# Minibinder variants against a Pseudomonas DUF3077 domain-containing protein

Target sequence: MDRYEPVNKSGITNAPTEELIKSMSQVAATLRSSFTLLLSAAVRLAEAGQDEEASGLVKLAKVIEDAEDTMRIHTKDASEGKIVKLNLH

Starting binder sequence: MEEEIIKAREQSELLRNYVEDQLNALEILAEIIERIKKLDPDIAAILTINYFRLAEALGPTISSTTILEEEEEEEEEEEEEE

Co-folded model of the target and the binder:
Amino acid sequence: MDRYEPVNKSGITNAPTEELIKSMSQVAATLRSSFTLLLSAAVRLAEAGQDEEASGLVKLAKVIEDAEDTMRIHTKDASEGKIVKLNLH
Amino acid sequence: MEEEIIKAREQSELLRNYVEDQLNALEILAEIIERIKKLDPDIAAILTINYFRLAEALGPTISSTTILEEEEEEEEEEEEEE
């Protein structure tokens, strides 16, 4: 059942939600990429003998990993229909 | 009647939580980029690209959240004008 010209712009049903899910997945993938890059930098620092700096980057990588996990929970919620986005067009 | 409003409100709260978590992720990346710039400039540059990718994804999401919040605020405004 589509719309009867409400105040909001009408459009294709659930297309904005599909875009949101893609955006959420992109965010999670970008955080995963950032996590991998940061660990790579930490390994380089440790190999150069900069153990304190390497340890610091590993701690930051954990923060990114937690953020990625949170984003994947949101993505799952959106995929299950718990999060929907209104048509803004 | 009331069930539809409650469901819309719950969906709005979940979307807001997502926006807040995405903004937090941006702040985390910004802090990491600043710390790593002098340690590994090549990784910092790549992370900067990732930062902008996250920021680009945020724009459409914020627009949806703002519209929902404005609608809720307008409902709570008093119309005791006339």
């Amino acid at each position: 059942m589509d719309r009867y010209e409400p105040v909001n712009k009408s459009g294709i049903t659930n297309a904005p939600t599909e875009e949101l899910i893609k955006s959420m997945s992109q965010v999670a993938a970008t955080l995963r990429s950032s996590f991998t890059l940061l660990l790579s930098a930490a390994v380089r620092l440790a190999e150069a003998g900069q153990d304190e700096e390497a340890s610091g980057l590993v701690k930051l990588a954990k923060v990114i990993e937690d953020a990625e996990d949170t984003m994947r929970i949101h993505t799952k919620d959106a995929s299950e229909g718990k999060i929907v986005k209104l048509n803004l067009h | 009647m009331e069930e539809e409003i409650i469901k819309a409100r719950e969906q709005s709260e979940l979307l807001r939580n997502y926006v807040e978590d995405q903004l937090n992720a941006l702040e985390i990346l910004a802090e990491i980029i600043e710390r790593i710039k002098k340690l590994d400039p090549d990784i910092a540059a790549i992370l900067t690209i990732n930062y902008f990718r996250l920021a680009e994804a945020l724009g459409p999401t914020i627009s949806s959240t703002t519209i929902l919040e404005e609608e809720e605020e307008e409902e709570e405004e008093e119309e005791e004008e006339e």

Every structure here was computed, and every binding outcome was inferred from those structures rather than measured.

## Y18I/Q22A/A57D

In a word, the prediction for Y18I/Q22A/A57D was neutral, and the starting design remained the running best. In the binder's first helix, I18 kept the tyrosine's contacts with target M24 and H74 but traded M71 for I83, while A22 touched M71 instead of V27. In the second helix, D57 kept the backbone hydrogen bond to target S23 and added Q26. These gains and losses may have cancelled out.

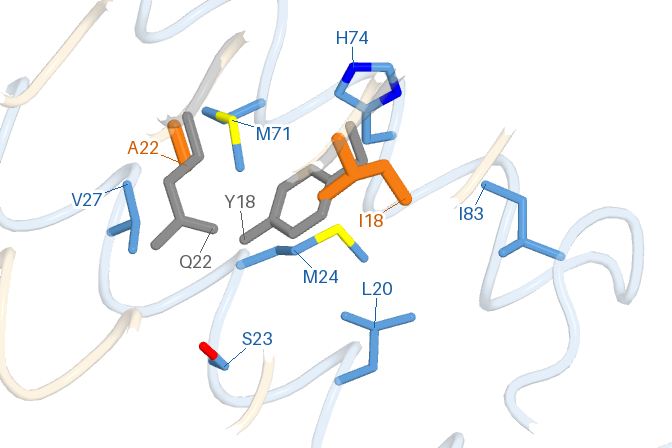
Y18I and Q22A near target M24, V27, M71, H74 and I83, with old side chains in gray, new ones in orange and target residues in blue. The close-ups each come from a single predicted structure, whose polar contacts are dashed; the text counts only contacts that most of the models share.

## I36V/D40E/N50V

The binder bearing I36V/D40E/N50V was predicted to stick about as well as the running best, and was not kept. It adopted a different pose, with V36 meeting target L45 and E53 instead of L57. E40, in the loop between the helices, lost the salt bridge to target R44. V50 exchanged hydrogen bonds to target S33 and S34 for contact with S34, L37 and L38, so nonpolar burial may have offset the lost polar bonds.

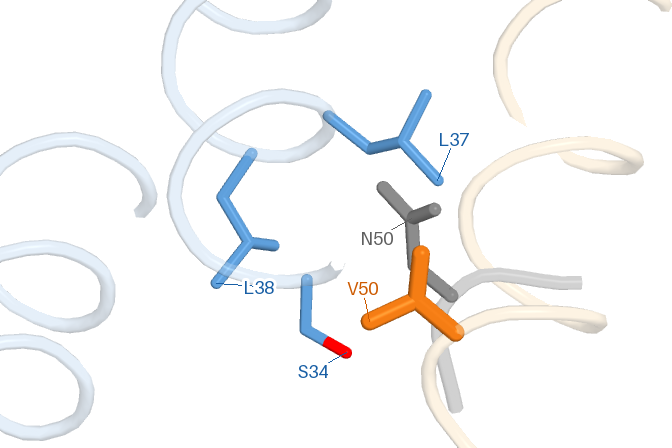
N50V with target S34, L37 and L38, the old binder overlaid on the new pose.

## Y18W/D40E/S64D

The computed affinity conferred by Y18W/D40E/S64D trailed that of the running best. W18 retained target M24, M71 and H74 and also reached L20. E40 preserved the salt bridge to target R44, and D64, in the second helix, formed one with target K85. The contacts looked favorable and did not explain the decline.

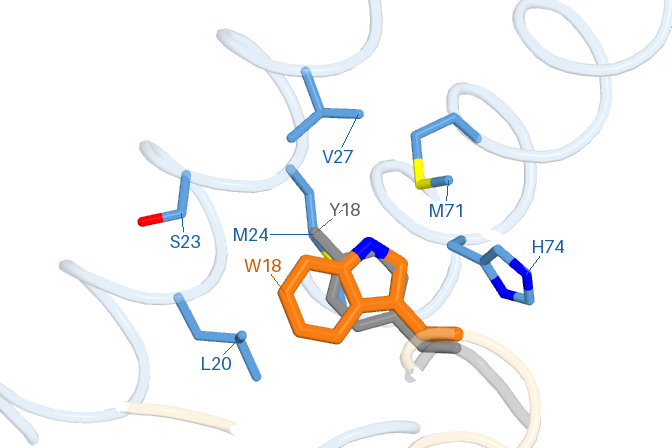
Y18W among target L20, M24, M71 and H74.

## L14F/Y18I/S63A

Summed up briefly, the prediction for L14F/Y18I/S63A was far better, and this variant became the running best. Binder L14 had touched only target K82 and I83, whereas F14 also spread across H74, D77 and A78. I18 swapped target M71 for L20, and position 63 had no consistent target contact before or after. Binder Q11 gained target I83 and a hydrogen bond to the V84 backbone, and binder T61 gained a hydrogen bond to S23.

The broad phenyl ring plausibly filled the space between the target's last helix and the following loop. Y18I had already appeared in a neutral variant, which pointed toward L14F, although no mutation was tested alone.

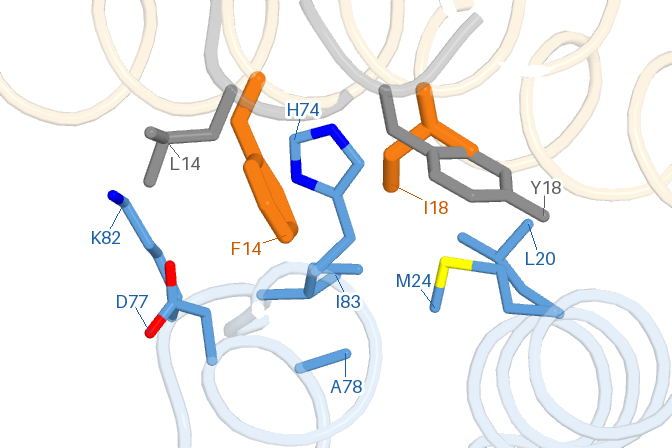
L14F and Y18I with target L20, M24, H74, D77, A78, K82 and I83.

## Q22S/A57L/S64Y

The binder bearing Q22S/A57L/S64Y was expected to stick less well than the running best. S22 gave up target V27 and only grazed M71, while binder L57 lay against Q26 and V27 without the backbone bond to S23. Y64 added target L86 and L88 to the serine's P16 and L20. However, binder I18 and T65 lost target L20, and T61 lost its bond to S23. The bulky tyrosine may have disturbed this end of the interface.

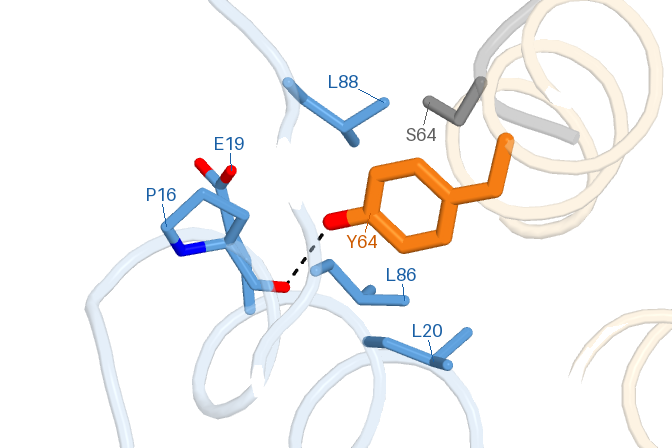
S64Y near target P16, L20, L86 and L88, the old binder overlaid on the new pose.

## R35I/L39I/L54K

The predicted affinity conferred by R35I/L39I/L54K fell far below that of the running best, and the binder could not be placed reliably. Previously, binder R35 had rested on target L60, L39 on L45 and E53, and L54 on V27 and T30. A lysine at 54 would bring charge onto a largely nonpolar surface, and β-branched isoleucines might fit the end of the first helix poorly. Without a dependable structure, both explanations were tentative.

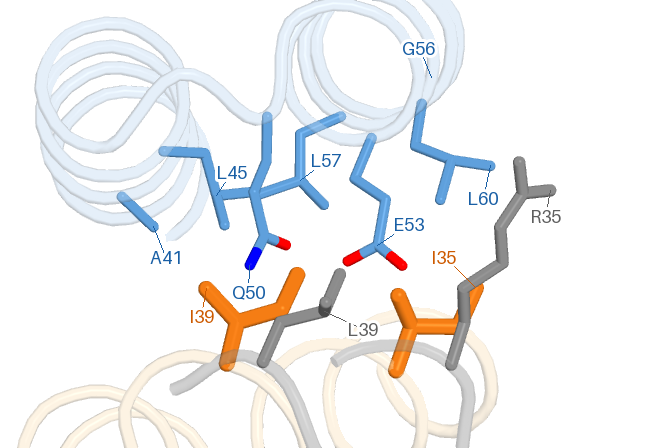
The R35I and L39I sites with target L45, E53, L57 and L60.

## I28E/D40S/E75G

In short, I28E/D40S/E75G was predicted to be far worse, and the binder took a different pose. E28, in the first helix, lay against target L60 rather than V63. S40 hydrogen-bonded to target Q50 in place of the R44 salt bridge, and G75 lost target K85. Setting a carboxylate against hydrophobic side chains was a likely cost, and glycine may also have loosened the second helix.

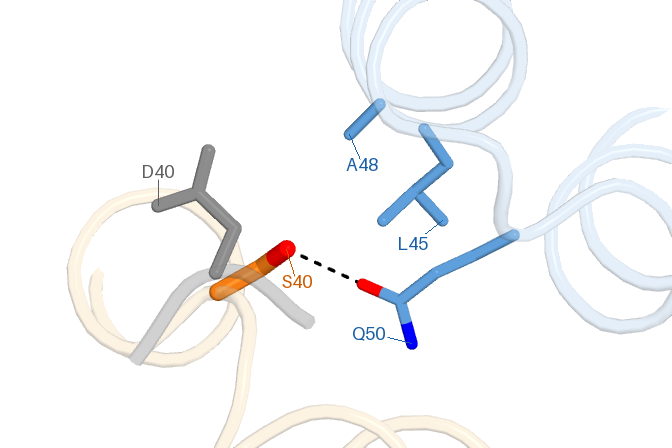
D40S near target L45, A48 and Q50, the old binder overlaid on the new pose.

## A8L/N17D/S64A

The binder bearing A8L/N17D/S64A was modelled as sticking far less well than the running best. L8 lost a faint contact with target L86, and D17 only brushed H74, as the asparagine had. A64 left target P16 and L20 for L86. Binder I18 and T65 again lost target L20, and T61 its bond to S23. This weakening around L20 may have outweighed new contacts with target I64 and M71.

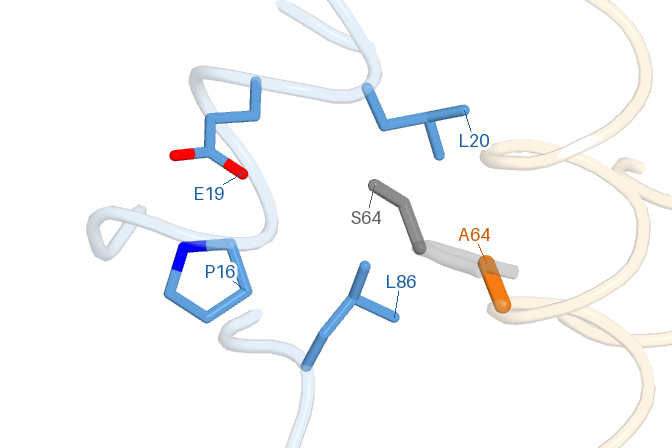
S64A with target P16, E19, L20 and L86.

## F14Y/D40R/L68F

The expected affinity conferred by F14Y/D40R/L68F lagged far behind that of the running best, and the pose shifted. Y14 hydrogen-bonded to target D77 and kept I83, but lost H74, A78 and K82. R40 put a positive charge beside target R44, where the aspartate had formed a salt bridge. F68 lost the leucine's hold on target P16 and I83. Charge repulsion and poorer ring fit could both have contributed.

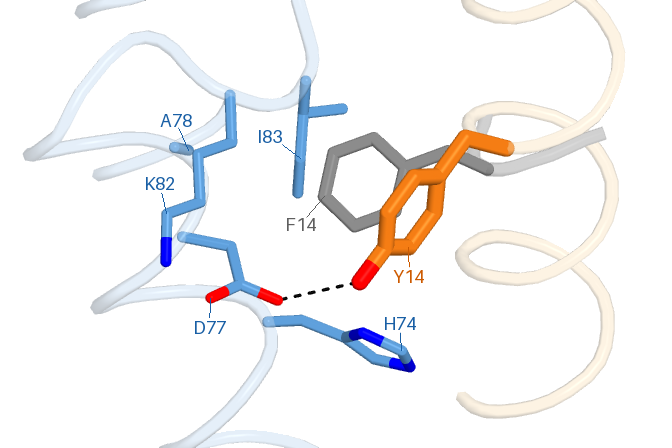
F14Y with target H74, D77, A78, K82 and I83.

## R35Y/I46V/N50S

The computed verdict on R35Y/I46V/N50S was far worse. Y35 kept target L60, added G56 and L57, and hydrogen-bonded to the E53 backbone, while V46 still touched L37. S50, however, lost the asparagine's hydrogen bonds to target S33 and S34, and binder L47 lost L37. Serine was perhaps too short to make those bonds and too small to compensate through burial, as valine might have done earlier.

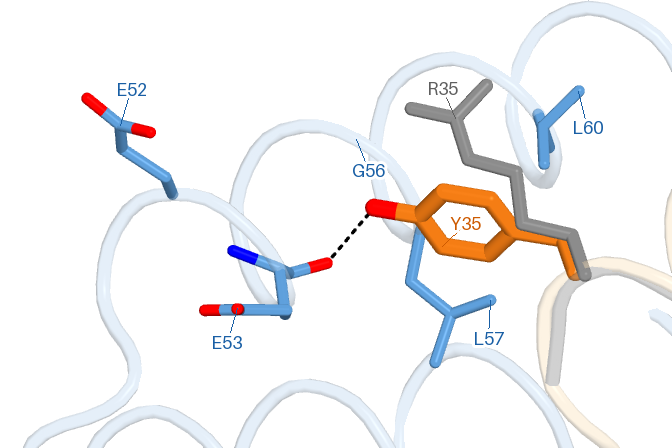
R35Y beside target E53, G56, L57 and L60.

## F14L/Q22V/L54A

The binder bearing F14L/Q22V/L54A was predicted to hold the target far more weakly than the running best. In a shifted pose, L14 retained only target I83, V22 moved from V27 to M71, and A54 kept V27 but lost T30. The shrunken contact at 14 supported a role for the phenyl ring, but the reversion was not isolated, and the smaller side chain at 54 may have cost as much.

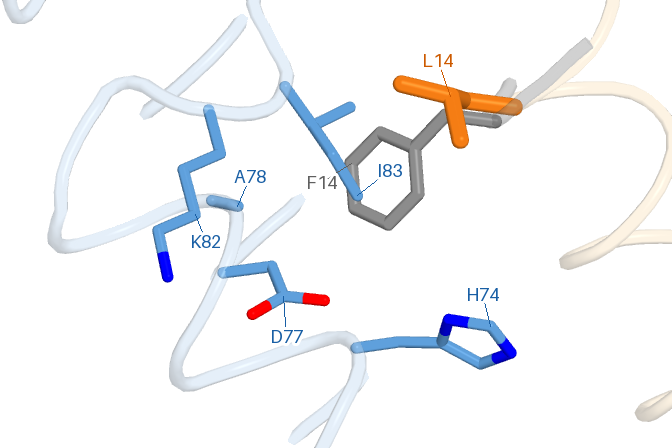
F14L with target H74, D77, A78, K82 and I83.

## L39I/L47W/N50G

The modelled affinity conferred by L39I/L47W/N50G fell far short of that of the running best, and no trustworthy complex emerged. Binder L47 had fitted against target S34 and L37, where tryptophan may have been too large. Glycine at 50 removed the amide that bonded to target S33 and S34. L39I had also been in the earlier variant that could not be placed, making it a suspect without establishing a cause.

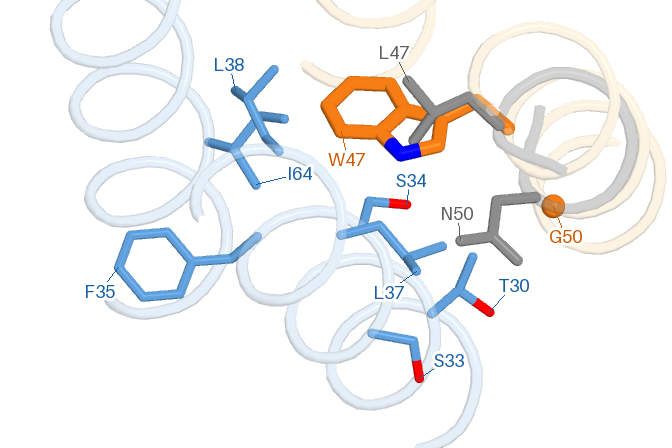
The L47W and N50G sites with target T30, S33, S34, L37 and L38.

## K7Q/L39K/P60K

Put simply, the prediction for K7Q/L39K/P60K was far worse, with the binder in a different pose. Q7 touched target I83 instead of skimming L86. K39 left target L45 and E53 for Q50, and K60 left E19 to meet V27 and hydrogen-bond to Q26. Lysine probably made a poor replacement for leucine against target L45, and removing the proline may have reshaped the second helix.

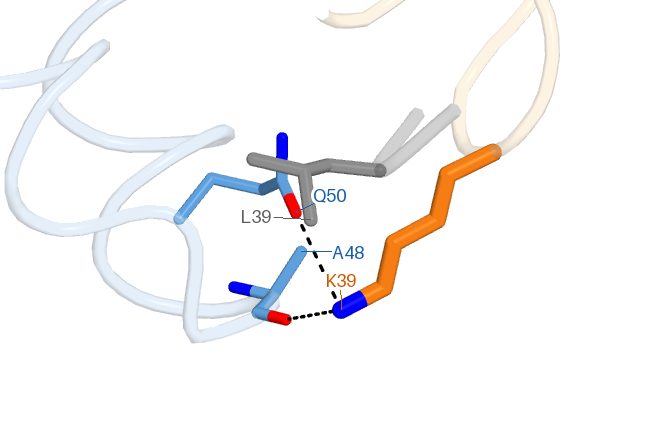
L39K near target A48 and Q50, the old binder overlaid on the new pose.

## F14W/D21S/E75K

The binder bearing F14W/D21S/E75K was computed to stick less well than the running best. W14 preserved the phenylalanine's contacts and added a hydrogen bond to target H74, but binder Q11 lost its bond to the V84 backbone. S21 still bonded to target H74 but lost T70, and K75 exchanged target K85 for a bond to the L86 backbone. The indole appeared to fit, so the cost may have come from its effect on Q11 or from the other mutations.

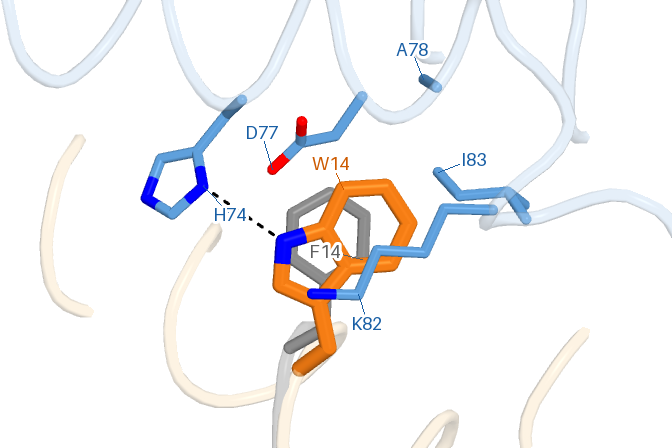
F14W with target H74, D77, A78, K82 and I83.

## F14Y/L39N/S64M

The predicted affinity conferred by F14Y/L39N/S64M was far below that of the running best, and the pose changed. Y14 kept only target H74, N39 left L45 and E53 and scarcely reached Q50, and M64 kept L20 but lost P16. Both variants with tyrosine at 14 had lost much of the ring's contact, suggesting that its hydroxyl fitted poorly. The polar residue at 39 may have weakened the opposite end too.

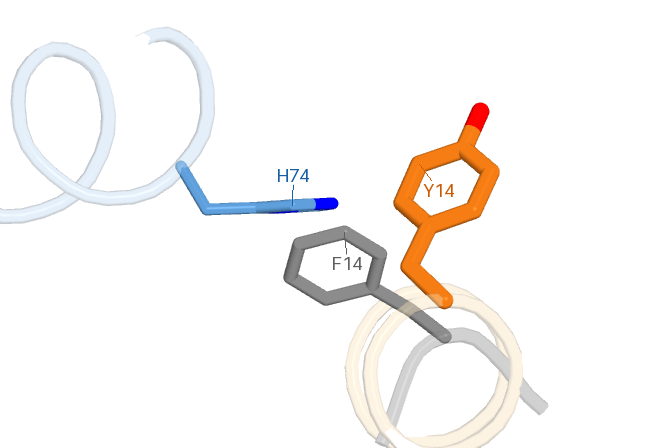
F14Y beside target H74, the old binder overlaid on the new pose.

## L54E/A57G/L68F

In brief, L54E/A57G/L68F came out far worse in the prediction, with a shifted pose. E54 stayed against target V27 and T30, probably at the price of partly burying a charge. G57 kept the backbone bond to target S23, though glycine tends to destabilize helices. F68 again lost target P16 and I83, while binder F14 lost H74 and D77, suggesting that a ring at 68 might disturb this region.

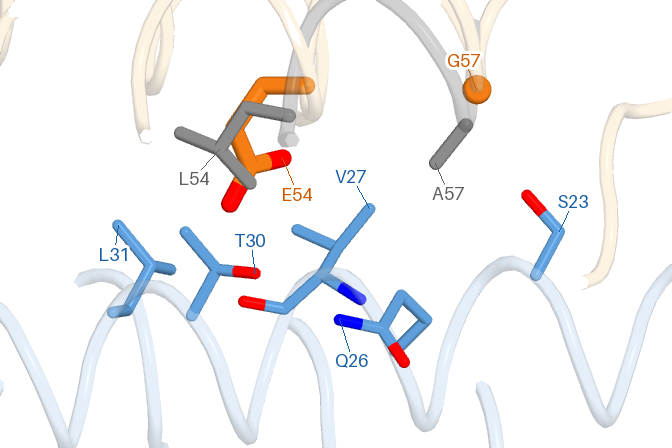
L54E and A57G with target S23, Q26, V27, T30 and L31.

## I32V/L47R/L68Q

The binder bearing I32V/L47R/L68Q was expected to stick far less well than the running best. The pose shifted, and V32 kept target L38 and L60 but exchanged I64 for S34. R47 left target L37 and hydrogen-bonded to S33 and S34, while binder N50 lost its S33 bond. Q68 lost target P16 and I83. The new polar bonds apparently did not repay the lost hydrophobic contact.

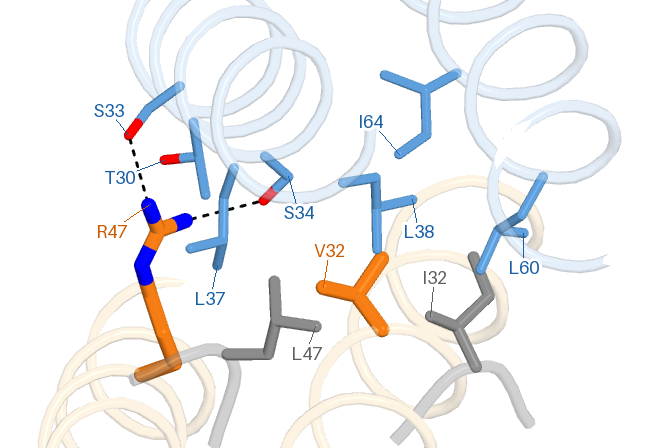
I32V and L47R with target S33, S34, L37, L38, L60 and I64.

## L29V/A57L/E75Y

The computed affinity conferred by L29V/A57L/E75Y exceeded that of the running best, and this variant replaced it. Position 29 remained marginal, brushing target L31 instead of S34 and I64. Binder L57 covered target Q26 and V27, this time keeping the backbone bond to S23, and Y75 lay against target L86 instead of K85. Binder Q22 also gained target M71, and R53 gained T30.

Extra nonpolar coverage at 57 and 75 was a plausible source of the gain. Since A57L had also appeared in a worse variant, with Q22S/S64Y, any benefit from it seemed to depend on context.

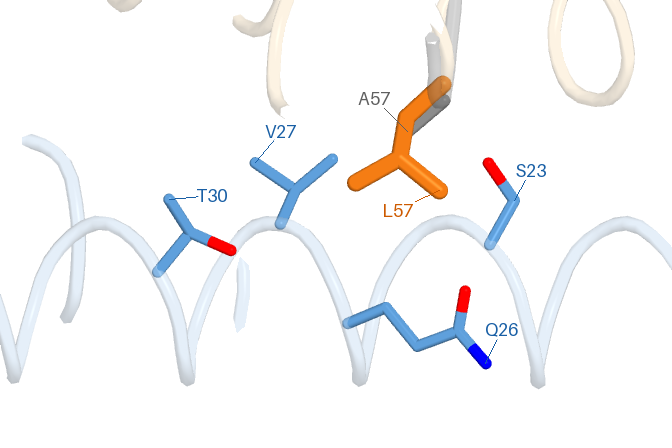
A57L with target S23, Q26, V27 and T30.

## The resulting design

The best design overall carried L14F/Y18I/L29V/A57L/S63A/E75Y. It was predicted to bind far better than the starting design, with a confidently modelled interface.

Final binder sequence: MEEEIIKAREQSEFLRNIVEDQLNALEIVAEIIERIKKLDPDIAAILTINYFRLAELLGPTIASTTILEEEEEEYEEEEEEE

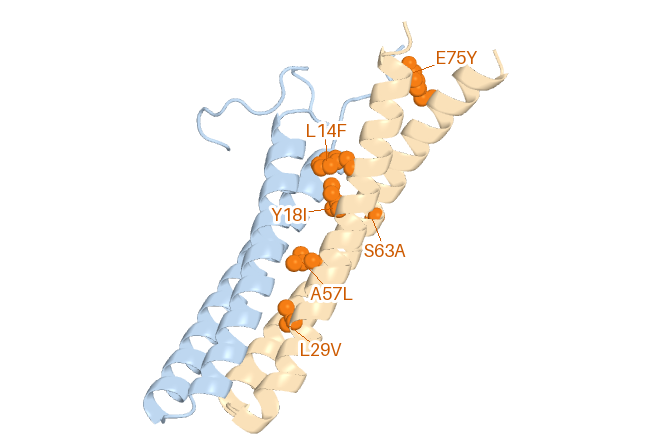
The whole final complex, with the target in pale blue, the binder in pale orange and side chains changed from the start as orange spheres.

## What the target wants from a binder

The predictions favored a long, mostly hydrophobic face across both binder helices, though the combined mutations left individual preferences as inferences. At one end, they favored phenylalanine at binder 14 against target H74, A78 and I83, with isoleucine at 18 against L20 and M24. Nearby, the best design kept S64 and L68 against target P16 and placed Y75 on L86.

Along the rest of the face, aliphatic side chains were favored: binder L54 and L57 over target V27, I28 and I32 against V63, L60 and I64, I43 and L47 on L37, and L39 on L45. Polar partners complemented them, with binder Q11 bonding to the target V84 backbone, D21 to H74, D40 to R44, N50 to S33 and S34, and T61 to S23. Positions 40 and 50 had some latitude, since a variant with glutamate and valine there was neutral, in another pose.

The predictions argued against charged or polar replacements at binder 28, 39, 47, 54 and 68, and against a positive charge facing target R44. Tyrosine at 14, isoleucine at 39, phenylalanine at 68, serine or glycine at 50, and every replacement of S64 appeared only in variants predicted to bind worse. Added contacts alone were a poor guide, and the predictions favored extra coverage that left the existing hold on the target intact.